The starting design is an 81-residue minibinder that sits against a DUF3368 domain-containing protein from Cyanophyceae, mainly through its second helix. All structures and binding effects described here are inferred by computation, not observed in experiments.

Target sequence: MPEVVADTSVMQYLFQTNHLFLLPNLYGTVALPNAVRNELETGQTLGIPLPNPNDFEWIQLVCVGEQILVPQIPGLGPGEREVLSLAVNRPDSLALLDDGLARQYAKRLEIGVTGTLGVLLKAKQSGLIAEVGPVLEALNQFGFRASEETRLSVLRLAAEA

Starting design: MSRLERLMERVERRVERDPGVYTRRETRRILGILELEAEYLEAQGGQHAAMVRRLRRFIRAFERAQEGVKPRPESETYYPR

On the binder's second helix, I30, I33, L36, E37 and Y40 line the target loop from I68 to P74, with I33 and L36 also reaching the target helix that carries Y105, R108 and L109. Charged residues flank this patch: binder R25, R28 and E39 form salt bridges with target D92, E110 and R108, respectively, while binder R29 hydrogen-bonds to the target backbone. From the first helix, R3 and L7 meet target L69 and I68, and Y79 in the binder's tail rests on target P91.

## Design 1: E39T

The sequence containing E39T is predicted to bind much more loosely than the starting design. Glutamate pairs with target R108, whereas threonine is short, uncharged and less suited to a helix. No reliable pose emerges, so the lost salt bridge is only a likely cause.

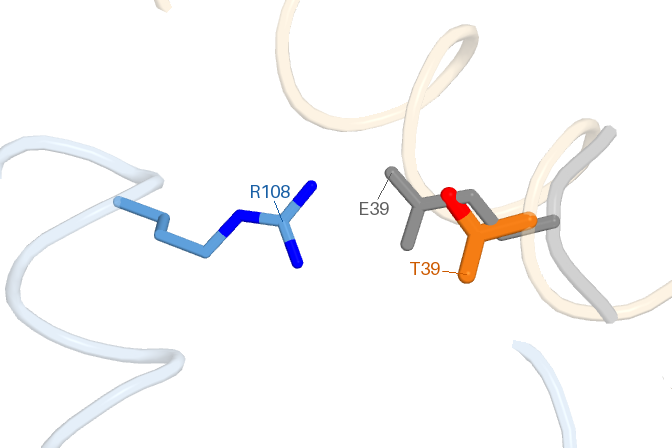
E39T beside target R108, with the old side chain gray, the new one orange and the target blue. Each close-up shows one of several predicted models, with close polar atoms joined by dashes; some don't hold up in repeat predictions, and the text doesn't count them.

## Design 2: R28I+R29K+I33V

The R28I+R29K+I33V variant seems, in the model, to bind far less strongly than the start. It removes the charge facing target E110, replaces the guanidinium that grips the target backbone, and shortens the side chain lying on target I68, V70 and L109. The binder cannot be placed with confidence, and the effects cannot be separated.

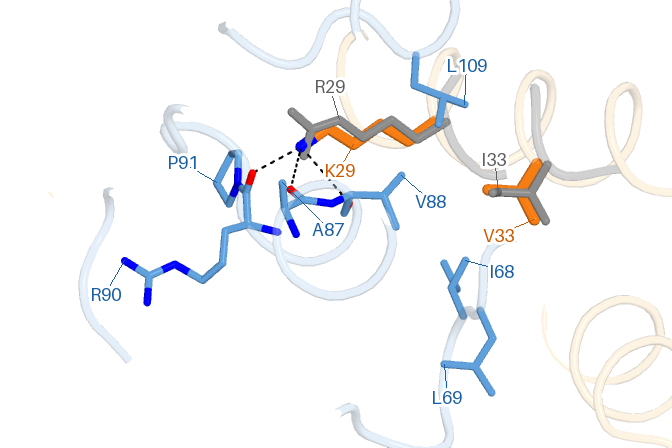
R29K and I33V among target residues including I68, V88, R90 and L109.

## Design 3: R10Y

The R10Y variant's computed binding falls short of the starting design's. Arginine only grazes target E66 and I68, and tyrosine finds no lasting contact. Losing a positive charge near E66 may matter, though such marginal contacts explain little.

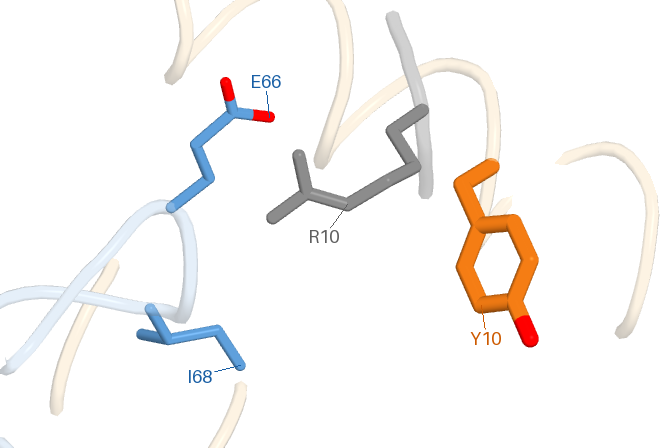
R10Y near target E66 and I68.

## Design 4: R3A

The R3A variant is expected to gain affinity over the start, and becomes the best design so far. Arginine lies against target L69 and hydrogen-bonds to its backbone; alanine instead meets target Q67. The binder shifts, and its I33 trades target I68, V70 and L109 for L69 and V88. A small side chain may allow a fit that is worth more than the lost hydrogen bond.

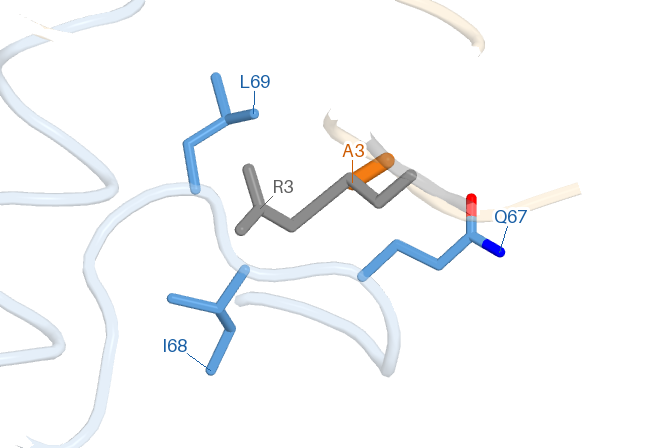
R3A with target Q67, I68 and L69, the old binder superimposed on the new pose.

## Design 5: L36I

With L36I, the sequence is predicted to bind about as tightly as the best design so far, and leucine stays. Both isomers touch target P71 and Y105, but isoleucine exchanges target I73 for R108 and L109. The pose shifts, returning binder I33 to its earlier partners and drawing binder A3 off target Q67. Gains and losses appear to cancel.

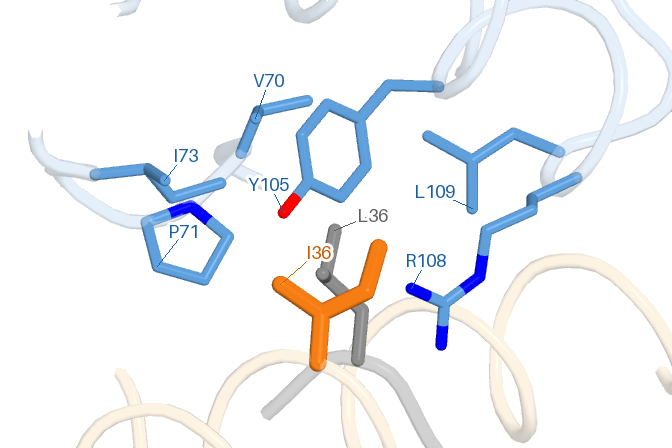
L36I among target P71, I73, Y105, R108 and L109.

## Design 6: R29V

Modelling suggests that the R29V variant binds far less strongly than the best design so far. Arginine hydrogen-bonds to the backbone of target V88, R90, L109 and E110, spanning separate stretches of chain. Valine has neither the reach nor the side-chain donors for this, which plausibly explains why no dependable pose is found.

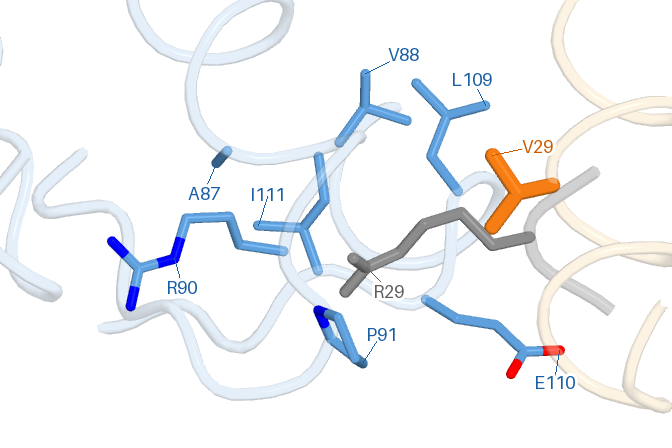
R29V with target residues including V88, R90, L109 and E110.

## Design 7: T77E

The T77E variant's predicted binding parallels that of the best design so far, and the mutation is not kept. Threonine in the binder's tail has no steady partner, and glutamate merely brushes target M1 and D92. The position seems too peripheral for the added charge to count.

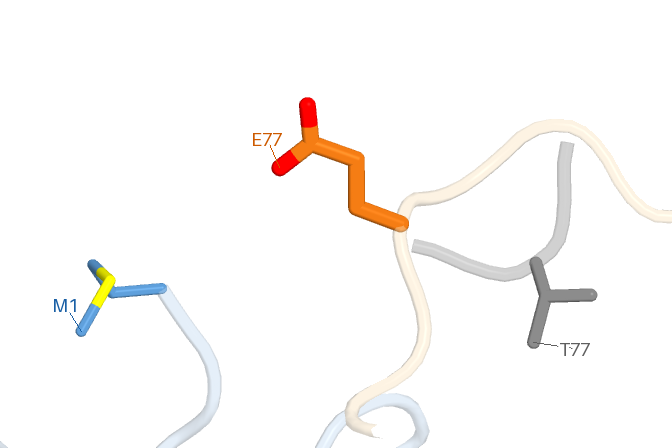
T77E near target M1, with the old binder overlaid on the new pose.

## Design 8: R25H

The R25H variant is expected to lose affinity relative to the best design so far. In the current pose, arginine lies on target E110 and hydrogen-bonds to the backbone at both P91 and E110. Histidine keeps the E110 contacts but loses the bond to P91. Its shorter, mostly neutral side chain probably bridges this site less well.

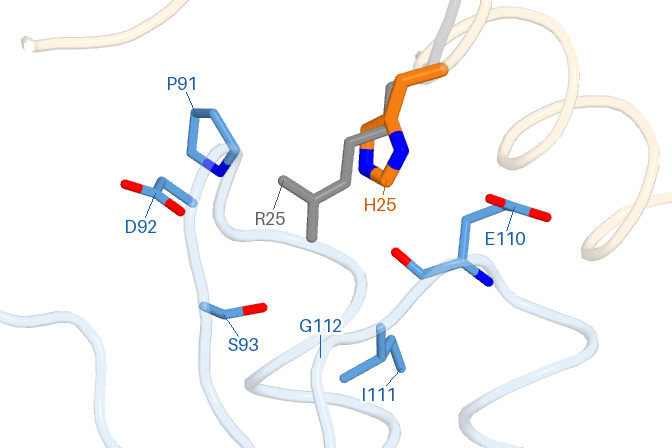
R25H beside target P91 to S93 and E110 to G112.

## Design 9: L4I

The sequence containing L4I is predicted to bind more tightly, making R3A+L4I the best design so far. Either side chain only skims target L69, and binder R25 loses its hydrogen bond to the backbone of target P91. The contacts do not explain the gain.

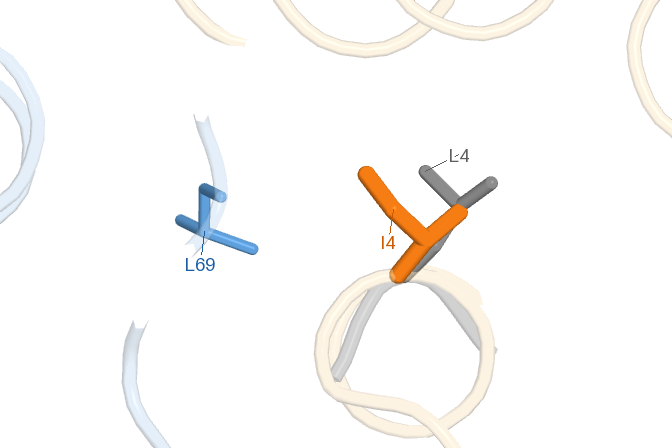
L4I beside target L69.

## Design 10: Y79L

The Y79L variant appears, by computation, to bind about as strongly as the best design so far, and tyrosine stays. Tyrosine here rests on target P2, while leucine holds no regular contact. Binder R25 regains its bond to the backbone of target P91, so the tail contact may be either minor or compensated.

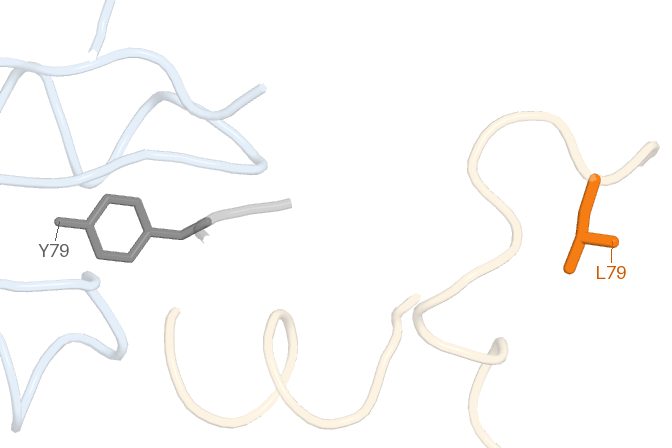
Y79L with the old binder laid over the new pose and no target residue near enough to draw.

## Design 11: I4E

The I4E variant's modelled binding falls far below that of the best design so far. Glutamate gives up the faint contact with target L69, and the pose shifts: binder L36 gains target R108 and L109, but binder R25 loses its bond to the backbone of target E110. Since leucine and isoleucine both fare better, a hydrophobic residue here may help seat the first helix.

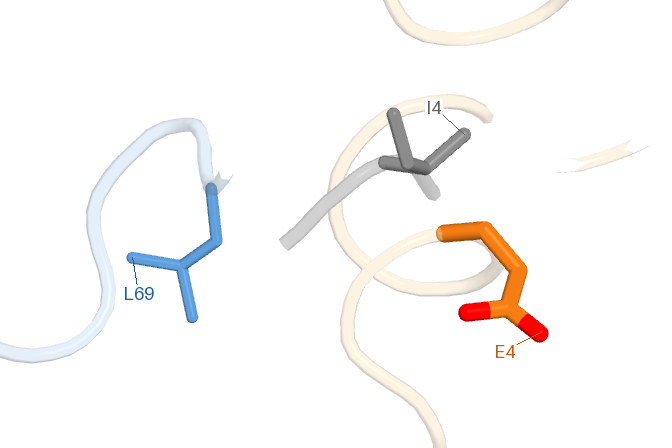
I4E beside target L69.

## Design 12: A3I+L7H+Y40F

The A3I+L7H+Y40F variant is expected to have much lower affinity than the best design so far. Position 3 loses target Q67, position 7 moves from target L69 to I68, and phenylalanine keeps tyrosine's contacts with target P71 and Q72. As the binder shifts, its R25 and R29 stop packing against target E110. Added bulk and polarity on the first helix may be responsible, but no mutation is isolated.

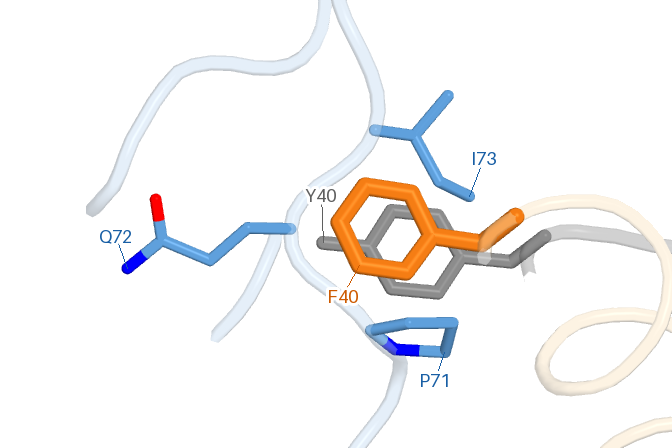
Y40F with target P71, Q72 and I73.

## Design 13: E16A+L36I+R81Y

The sequence containing E16A+L36I+R81Y is predicted to bind more tightly, and all three mutations join R3A+L4I in the best design so far. Position 16 has no steady target contact before or after. Binder I36 again exchanges target I73 for R108 and L109, and binder I33 adds target L109. In the tail, tyrosine settles on target L69 and N89, where arginine has no partner. That new packing is a plausible contributor, though this design alone cannot apportion the gain.

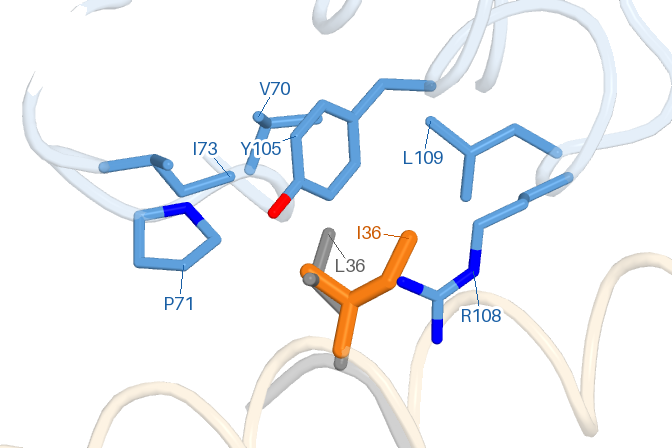
L36I surrounded by target V70, P71, I73, Y105, R108 and L109.

## Design 14: Y79D

The model suggests that the Y79D variant binds about as strongly as the best design so far, which keeps its tyrosine. That residue now lies along target N89, R90 and P91 and hydrogen-bonds to the N89 backbone; aspartate retains none of this. Even a well-connected side chain can apparently add little net benefit.

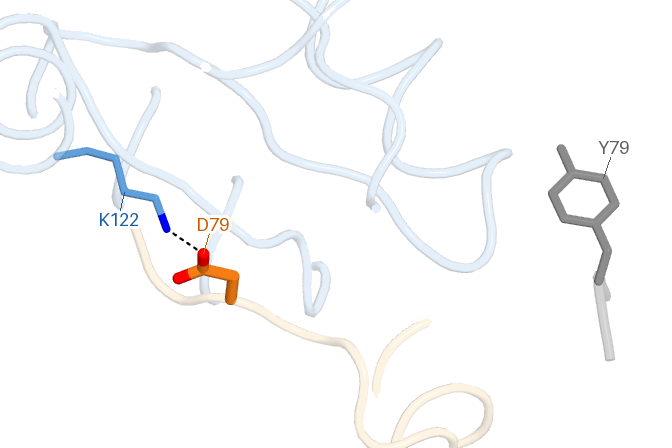
Y79D and target K122, with the old binder superimposed on the new pose.

## Design 15: I36Q

In predicted binding, the I36Q variant greatly underperforms the best design so far. Isoleucine fits among target P71, Y105, R108 and L109, whereas glutamine yields no trustworthy pose. This largely nonpolar site accepts both leucine and isoleucine, and probably cannot repay the cost of stripping water from an amide.

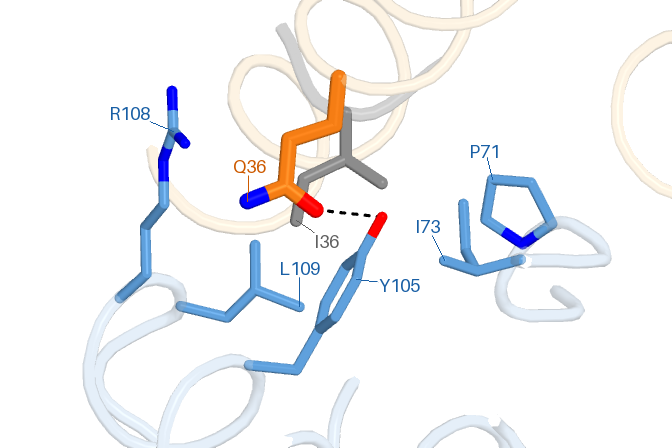
I36Q among target P71, I73, Y105, R108 and L109.

## Design 16: Y81R

The Y81R variant is expected to lose affinity against the best design so far. Restoring arginine removes the packing on target L69 and N89. Elsewhere, binder A3 leaves target Q67, and binder R25 swaps its bond to the backbone of target E110 for a salt bridge with D92. This reversal isolates position 81 and supports a contribution from the tyrosine, which stays.

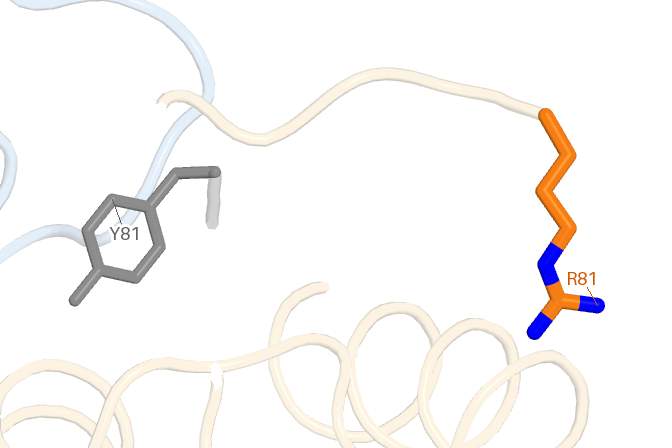
Y81R with the old binder overlaid on the new pose and no target residue close enough to show.

## Design 17: E35W+I36V+E39Y

The E35W+I36V+E39Y variant seems, in the model, to bind far less strongly than the best design so far. Tryptophan lies against target R108, which binder E35 hardly reaches. However, valine loses target L109, and tyrosine gives up the salt bridge to target R108 for a glancing contact with Y105. New tail contacts with target V88 and P91 do not make up the difference. The result echoes E39T, although the mutations here cannot be judged separately.

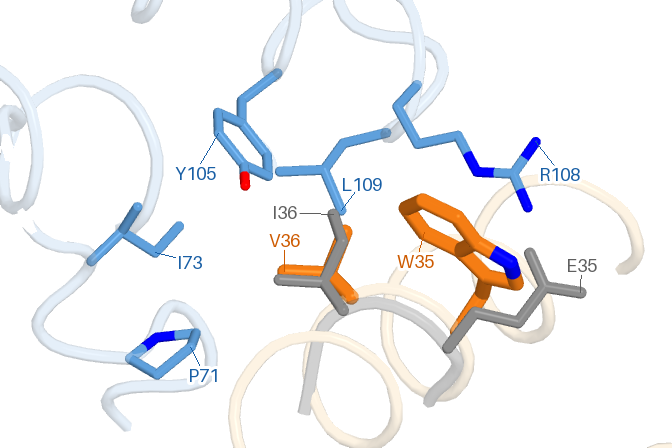
I36V and E35W with target P71, I73, Y105, R108 and L109.

## The final design and what the target favors

The best design overall carries R3A+L4I+E16A+L36I+R81Y. It has a confidently modelled interface and is predicted to bind far better than the start.

Final design: MSAIERLMERVERRVARDPGVYTRRETRRILGILEIEAEYLEAQGGQHAAMVRRLRRFIRAFERAQEGVKPRPESETYYPY

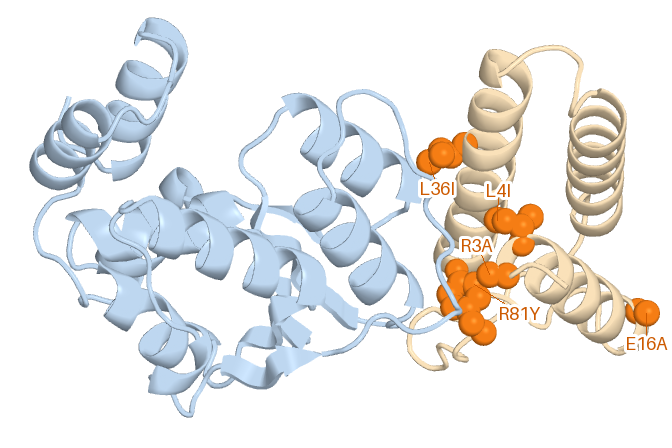
The final complex, with the target pale blue, the binder pale orange and the side chains that differ from the start as orange spheres.

The predictions favor a helix with a hydrophobic center and charged flanks. Binder position 36 needs a side chain such as leucine or isoleucine against target P71 and Y105. Arginine is preferred at 25 and 29 to reach the target backbone, and glutamate at 39 to pair with target R108. Binder R28, I33 and Y40 complete this face, though none is tested alone.

At the binder's edges, the predictions favor small alanine at 3, isoleucine at 4, arginine over tyrosine at 10, and tyrosine at 81 against target L69 and N89. Positions 77 and 79 tolerate the substitutions tried. The changes to avoid are shortening the backbone-binding arginines, removing the charge at 39, and placing a polar side chain at 36 or an acidic one at 4.